# Fitting a minibinder to a Pseudomonas Orf3-like domain

The target is a plasmid pRiA4b Orf3-like domain-containing protein from Pseudomonas: MATQPLLYTLHIQLEPLHFNPPIWRRLRVTGDCTLRKLHHFIQAAFGWHSSHLHEFSDGVSRFMPLDAEFMDMYDDALDDRKTKLRRVLKEAGRLRYLYDFGDSWQHVIAVEAVEP

The starting design is an 83-residue minibinder: NNVEGKLKFVPDPEDGSLIGVAAELNGQPQNEIFFEIISDEKLKKVKEIFKKFKKKLKKAKTEKEVRKVLDEAAEEVTKVIFN

Co-folded model of the target and the binder:
Amino acid sequence: MATQPLLYTLHIQLEPLHFNPPIWRRLRVTGDCTLRKLHHFIQAAFGWHSSHLHEFSDGVSRFMPLDAEFMDMYDDALDDRKTKLRRVLKEAGRLRYLYDFGDSWQHVIAVEAVEP
Amino acid sequence: NNVEGKLKFVPDPEDGSLIGVAAELNGQPQNEIFFEIISDEKLKKVKEIFKKFKKKLKKAKTEKEVRKVLDEAAEEVTKVIFN
Repeated sequence: MATQPLLYTLHIQLEPLHFNPPIWRRLRVTGDCTLRKLHHFIQAAFGWHSSHLHEFSDGVSRFMPLDAEFMDMYDDALDDRKTKLRRVLKEAGRLRYLYDFGDSWQHVIAVEAVEP
Repeated sequence: NNVEGKLKFVPDPEDGSLIGVAAELNGQPQNEIFFEIISDEKLKKVKEIFKKFKKKLKKAKTEKEVRKVLDEAAEEVTKVIFN
């Protein structure tokens, strides 16, 4: 149905991608999931506690926690609370997720499937 | 002798709503599918699945048995979400 969100199956792998064994998780979320909620799902999947800054990037834009403390520091970023997954990922798209700017935990998020 | 499988809801830390499902083995998250729960009806069905598989997890004694039970539970949760 046109009003029903699509269901995304996402593969999220921690870089470097050649870890042995590889460190990855699989998530299933709807396209209405905000990037802020996706951040919390990723944190839970890797056993982390959301104690550092994070950023999503689609190669064009940055999506960050732009709470009042950080609004003026990142004038080229978009608010991750206001960005829905379906706006940044298409059926074959990729999204990058950086957690902890000091330790640089980079993840690659890839779409495995999109279903009605 | 201490192999523990666990199914749990993932809360949204900002408002406490239950937004997903996770599986753990000895306190470590598995490569499991986390689901956004989108309706009260589906939440009720997932709770019944948890009750069923909690009993099965108590009977499982090896890591292999626990993983099999967790995989079965994940399949049932997926069917509820995607039905």

The site combines a target strand carrying Arg25, Arg26, Leu27 and Arg28 with a helix carrying Phe41, Ala44 and Ala45. The binder lays its third strand along this surface, and the end of its second helix reaches the target's Leu7. All structures and binding outcomes here are computed, not measured in a laboratory.

Each candidate is made from the best design so far, the incumbent, and compared with it. Changes always refer to binder residues.

## The third strand and its surroundings

What is the binding consequence of F34L?

Prediction: None. Binder Phe34, in the third strand, rests against the target's Leu27 and Ala45. The smaller leucine gives up that packing and only grazes target Arg28, while binder Glu36 gains a hydrogen bond to the backbone of target Thr30, which may compensate. The incumbent stays.

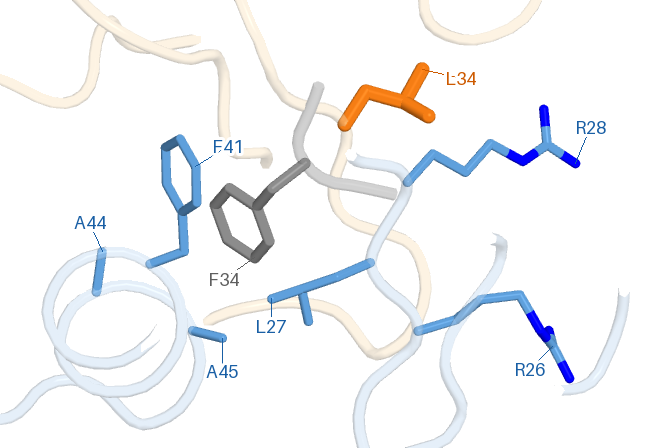
F34L near target Leu27, Arg28, Phe41 and Ala45, with the old side chain in gray, the new one in orange and target residues in blue. Only one of the repeated predictions is pictured each time, with dashes for its possible hydrogen bonds; the text follows the consensus of the predictions, so the two can differ.

What does E14L/I19Y/E32K do to the interaction with the target?

Prediction: It loosens the interaction. In the incumbent, the binder's loop residue Glu14 forms a salt bridge with target Arg36 and a hydrogen bond with His40. Binder Ile19, in the second strand, lies against target Phe41, and Glu32, in the third, brushes target Arg26. The candidate has no dependable placement and is dropped. Losing acidic groups beside arginines is a plausible cause, but no single change can be blamed.

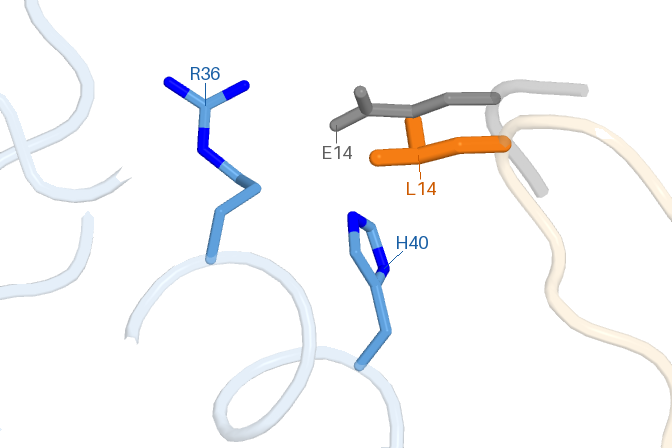
E14L with target Arg36 and His40.

True or false: the F82T candidate and the incumbent bind about equally?

Prediction: True, about equally. Binder Phe82, at the end of the second helix, leans on target Leu7 and Arg28. Threonine keeps only the Leu7 contact, and binder Glu36 now meets target Cys33. An aromatic ring seems dispensable here, but with no gain the incumbent keeps Phe82.

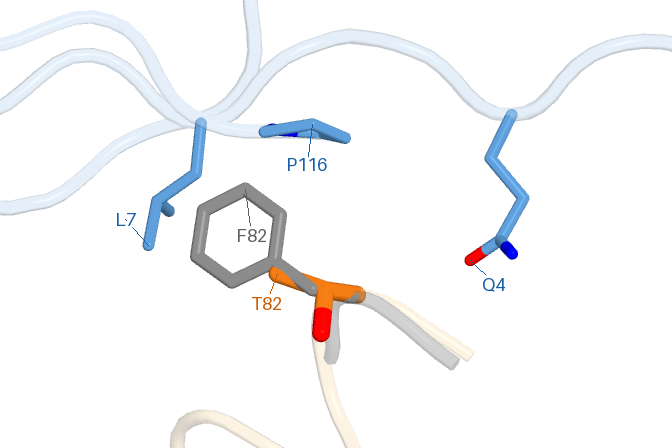
F82T with target Gln4, Leu7 and Pro116, the old binder overlaid on the new pose.

Is the F34E candidate an improvement over the incumbent?

Prediction: No, it is a step backward. Where binder Phe34 covered target Leu27 and Ala45, glutamate brings a charge, and the binder no longer settles into a clear pose. Since leucine is tolerated, the likely problem is the cost of stripping water from a carboxylate on a nonpolar patch. Phe34 remains.

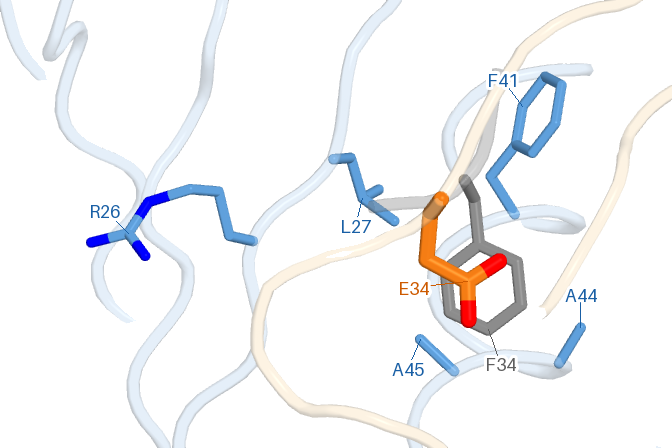
F34E with target Leu27, Phe41, Ala44 and Ala45.

Does A22I confer improved recognition of the target?

Prediction: Yes, recognition improves. Binder Ala22, in the second strand, has no lasting contact with the target. Isoleucine just reaches target Ala44, while binder Glu14 loses its hydrogen bond to target His40. So light a touch hardly explains the gain, though a branched side chain may also steady the binder's strand. This candidate becomes the incumbent.

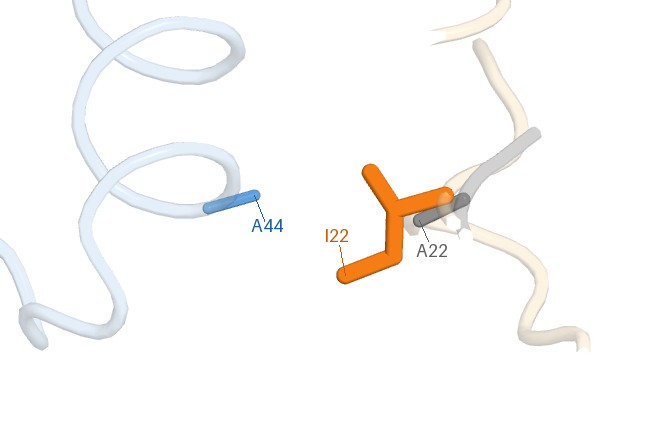
A22I with target Ala44.

## The strand edge and the tip of the second helix

Is the E32N/I37K/E48K candidate a better binder, a worse binder or equivalent?

Prediction: A better binder. In the incumbent, binder Glu32 forms a salt bridge with target Arg26. Asn32 instead hydrogen-bonds to that arginine's backbone, nestles against target Leu27 and Ala45, and pairs its own backbone with that of target Arg28. Binder positions 37, in a loop, and 48, in the first helix, make no sustained target contact before or after.

The pose also shifts. Binder Asp12 gains a salt bridge with target Lys37, Pro29 moves from target Ala45 to Arg25, and Phe34 reaches target Val29. Binder Val10 leaves target Ala44, and Glu14 loses its bridge to target Arg36. Closer strand pairing is a reasonable explanation, but the changes arrive together and none earns the credit alone. All three are carried forward.

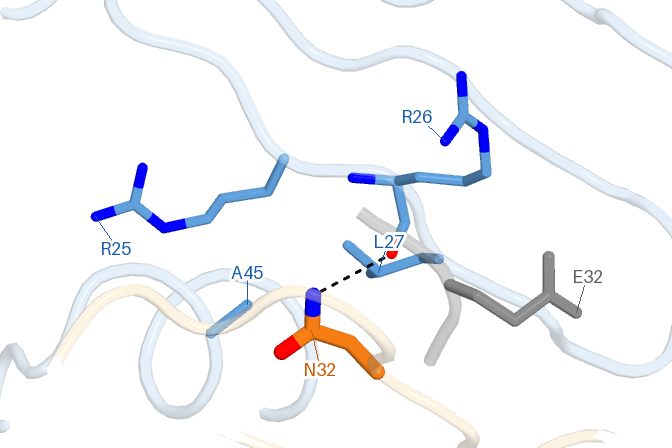
E32N with target Arg25, Arg26, Leu27 and Ala45, the old binder overlaid on the new pose.

What verdict describes the effect of I33D on binding?

Prediction: Decline, and a steep one. Binder Ile33, in the third strand, packs against target Arg28, whereas aspartate forms a salt bridge with it. Arginine has a long carbon stem as well as a charged tip, and covering that stem may matter more here. Aspartate is also a poor strand former. Ile33 is retained.

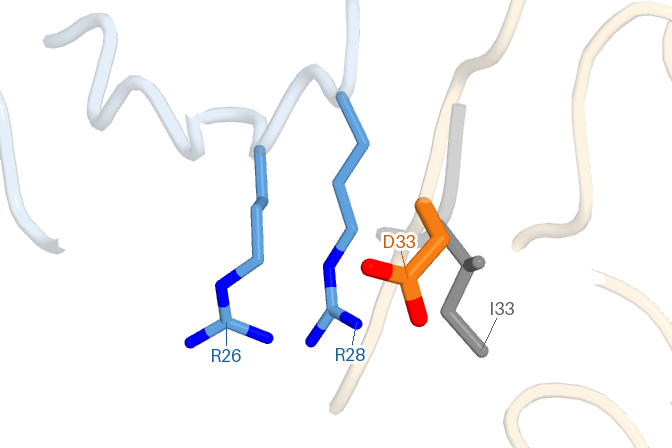
I33D with target Arg26 and Arg28, the old binder overlaid on the new pose.

What does F82R do to the interaction?

Prediction: It loosens the interaction greatly. Like binder Phe82, arginine touches target Leu7, and it adds hydrogen bonds to the backbones of target Pro5, Glu115 and Pro116. Meanwhile binder Phe34 loses target Val29. Threonine was tolerated here, so the missing ring is an unlikely cause; a long, charged side chain may instead disturb how the binder sits. The change is discarded.

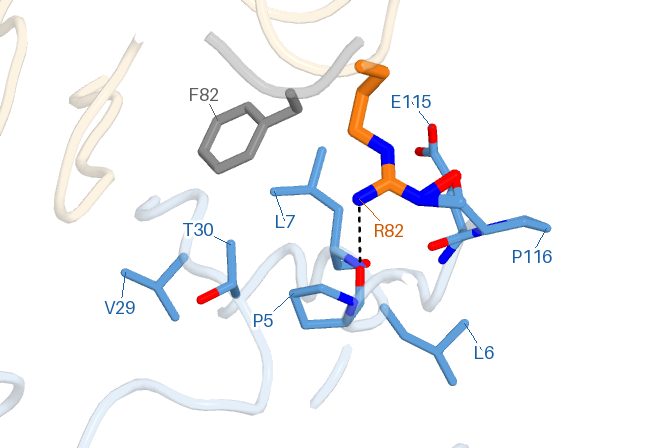
F82R with target Pro5, Leu7, Glu115 and Pro116.

The F34R candidate binds about as well as the incumbent: true or false?

Prediction: False; it binds far worse. Binder Phe34 now sits among target Leu27, Val29, Phe41, Ala44 and Ala45, with its backbone bonded to target Arg28. With arginine, no reliable complex emerges. Together with the glutamate result, this suggests that the patch resists charge of either sign. The incumbent stands.

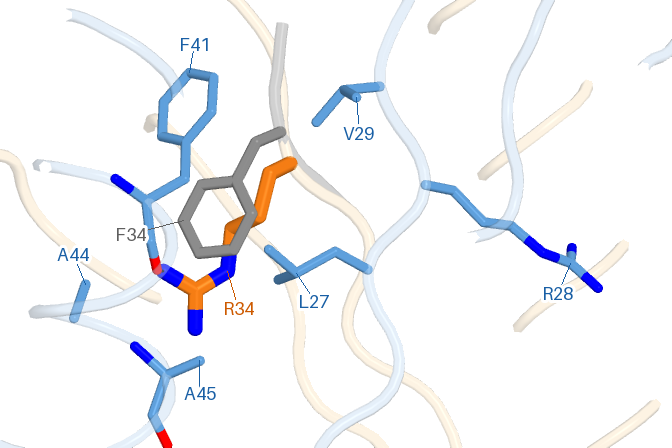
F34R with target Leu27, Val29, Phe41, Ala44 and Ala45.

## The arginine face and the periphery

Does N31E improve on the incumbent?

Prediction: Yes, an improvement. Binder Asn31, in the third strand, has no persistent target contact in the current pose. Glutamate forms salt bridges with target Arg26 and Arg28, although binder Phe34 slips off target Val29. Alternate side chains on a strand point the same way, so these arginines offer a shared positive surface that should suit a carboxylate. Glu31 joins the incumbent.

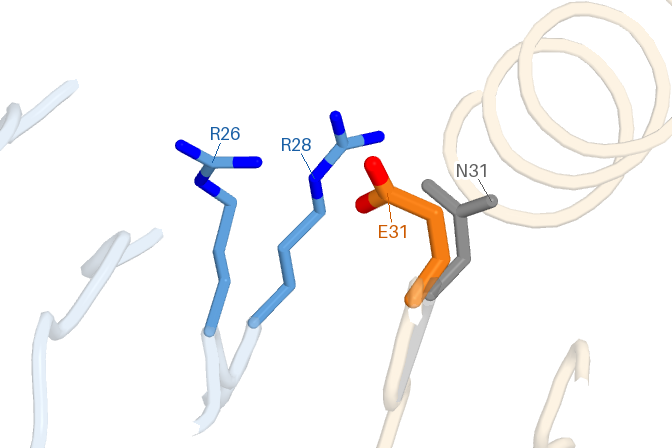
N31E with target Arg26 and Arg28.

Does Q30N/E36D/E75Y sharpen recognition of the target?

Prediction: No, recognition worsens. In the third strand, binder Gln30 only skims target Arg26, whereas Asn30 pairs with its backbone and both packs against and hydrogen-bonds to target Trp24. The binder's loop residue Glu36 lightly touches target Asp32, Cys33, Thr34 and Lys37; Asp36 reaches only Lys37. In the second helix, Tyr75 makes no lasting contact where Glu75 had a salt bridge with target Arg28. That lost bridge may outweigh the gains, though its effect is not isolated. None of the changes is kept.

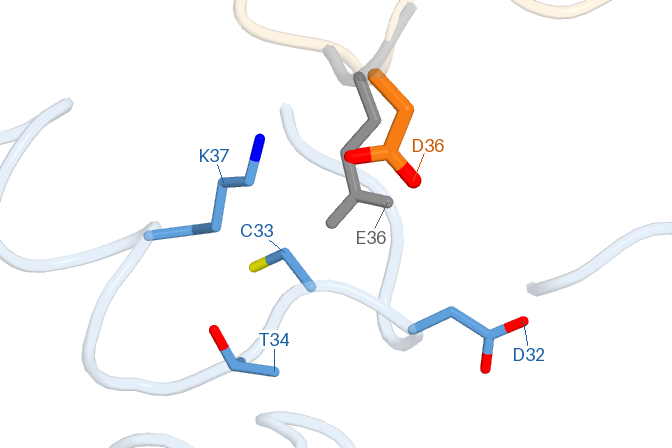
E36D with target Asp32, Cys33, Thr34 and Lys37.

Does K51E make a better binder, a worse one or an equivalent one?

Prediction: An equivalent one. Binder position 51 lies in the first helix, and neither lysine nor glutamate engages the target from there. Binder Phe34 regains target Val29 without a notable effect. The charge is probably too remote to matter, and Lys51 stays.

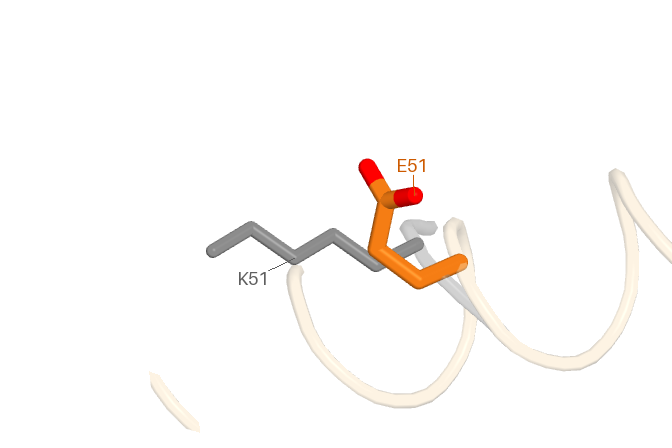
K51E, with no target residue close enough to be drawn.

What does Q28I bring to binding?

Prediction: Improvement. Binder Gln28, in the third strand, makes only glancing contact with target Arg25, and so does isoleucine. The contacts therefore leave the gain unexplained. Isoleucine favors strands and might help hold this segment in shape. The candidate becomes the incumbent.

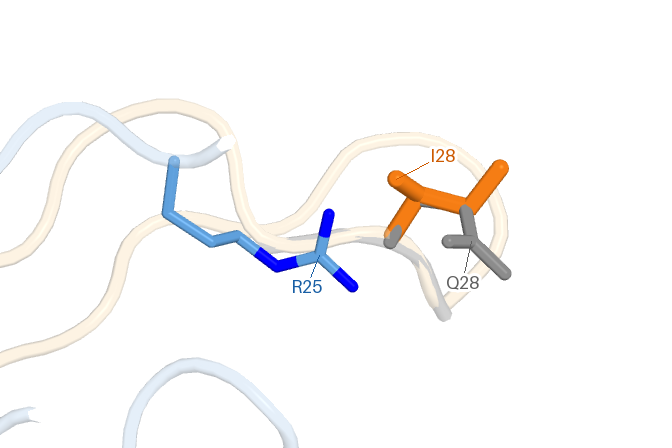
Q28I with target Arg25.

## Facing the target's basic residues

How does E31V affect the interaction?

Prediction: It loosens the interaction. Binder Glu31 bridges target Arg26 and Arg28, while valine merely rests against Arg28. Binder Ile19 picks up target Phe41, apparently too little to compensate. With both asparagine and valine predicted to trail glutamate, negative charge seems to be what counts here. Glu31 is kept.

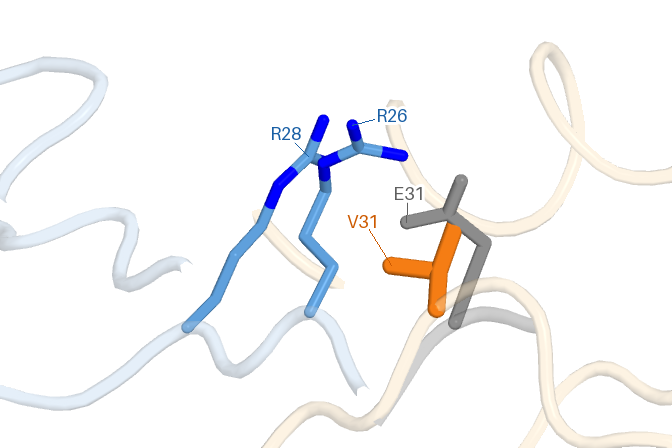
E31V with target Arg26 and Arg28.

True or false: the T78L candidate is on a level with the incumbent?

Prediction: False; it binds worse. Binder Thr78, in the second helix, both packs against and hydrogen-bonds to target Arg28. Leucine keeps only the packing. The salt bridges from binder Glu75 to target Arg28 and from Glu31 to target Arg26 also disappear, as does the backbone bond from Asn32 to target Arg26. The small hydroxyl-bearing side chain may position Arg28 for the surrounding network. Thr78 remains.

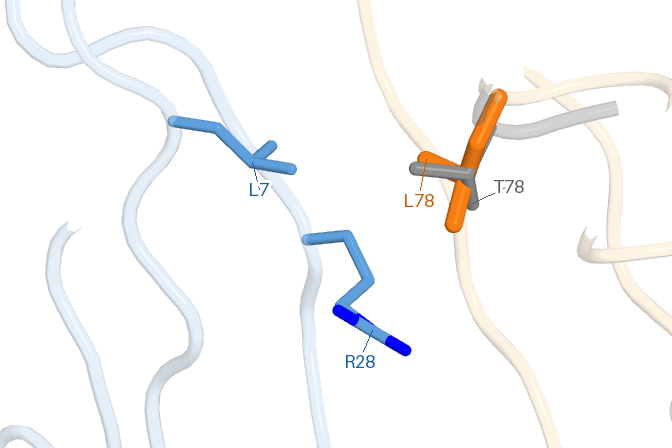
T78L with target Leu7 and Arg28.

Is the N32W candidate an advance on the incumbent?

Prediction: No, it is a large step backward. Tryptophan preserves the main-chain pairing with target Arg26 and Arg28, but loses binder Asn32's side-chain bond to the Arg26 backbone. It lies against target Arg25 and Ala45 rather than Leu27 and Ala45. Binder Pro29 loses target Arg25, and Glu31 gains packing on target Arg28 but loses its bridge to Arg26. The ring probably crowds a spot suited to a compact polar group, so Asn32 stays.

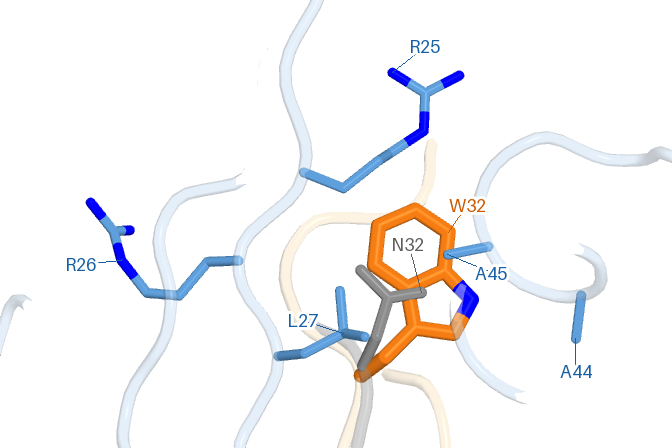
N32W with target Arg25, Arg26, Leu27 and Ala45.

Does D12T improve recognition of the target?

Prediction: No; recognition is unaffected. Binder Asp12, in the first strand, by now only brushes target Lys37. Threonine gives up that touch, and binder Ile19 gains contact with target Phe41. This peripheral charge appears to contribute little, and the incumbent is unchanged.

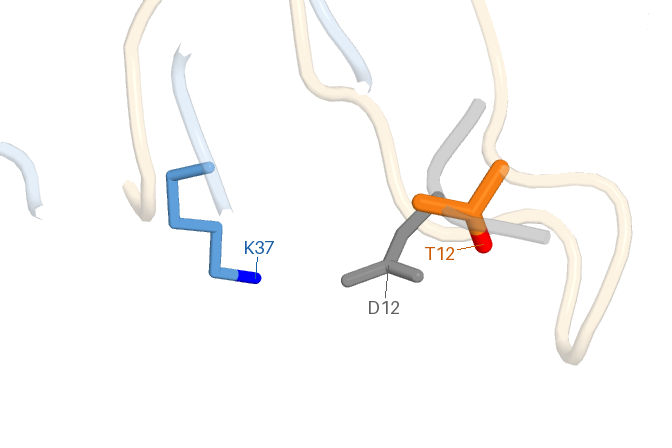
D12T with target Lys37.

## The whole interface

The best design carries A22I/Q28I/N31E/E32N/I37K/E48K and is predicted to bind far better than the starting design: NNVEGKLKFVPDPEDGSLIGVIAELNGIPQENIFFEKISDEKLKKVKKIFKKFKKKLKKAKTEKEVRKVLDEAAEEVTKVIFN

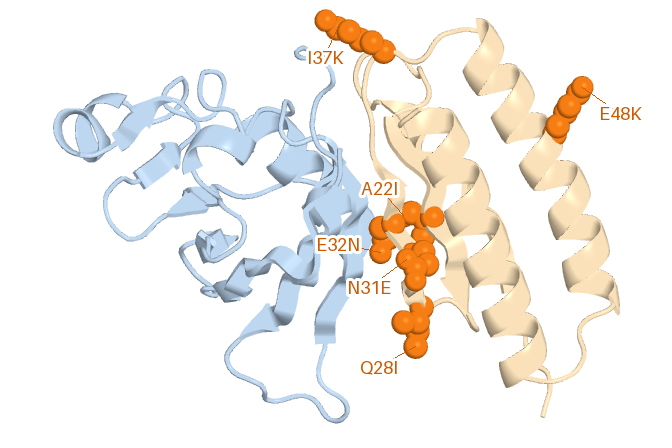
The final complex, with the target in pale blue, the binder in pale orange and side chains that differ from the start as orange spheres.

The predictions favor a binder strand that pairs with the target backbone at Arg26 and Arg28, through binder positions 32 and 34. Compact, polar Asn32 suits this pairing, although it was introduced alongside other changes. Position 34 should be nonpolar, to meet target Leu27, Phe41, Ala44 and Ala45; phenylalanine serves, and leucine was tolerated in the starting design.

Target Arg28 is the hub, and the modelled interface surrounds it with varied chemistry: acids at binder positions 31 and 75, hydrophobic Ile33, and the hydroxyl of Thr78. At the margins, binder Pro29 rests on target Arg25 and Phe82 on target Leu7, Val29 and Thr30. Isoleucine is favored at binder positions 22 and 28, for reasons the contacts do not settle.

The predictions argue against charge at binder position 34, aspartate at 33, arginine at 82, tryptophan at 32, and hydrophobic replacements for Glu31 or Thr78. A new salt bridge or hydrogen bond does not by itself bring a predicted gain: the favored designs add polar contacts while preserving the strand pairing and the nonpolar packing beside it.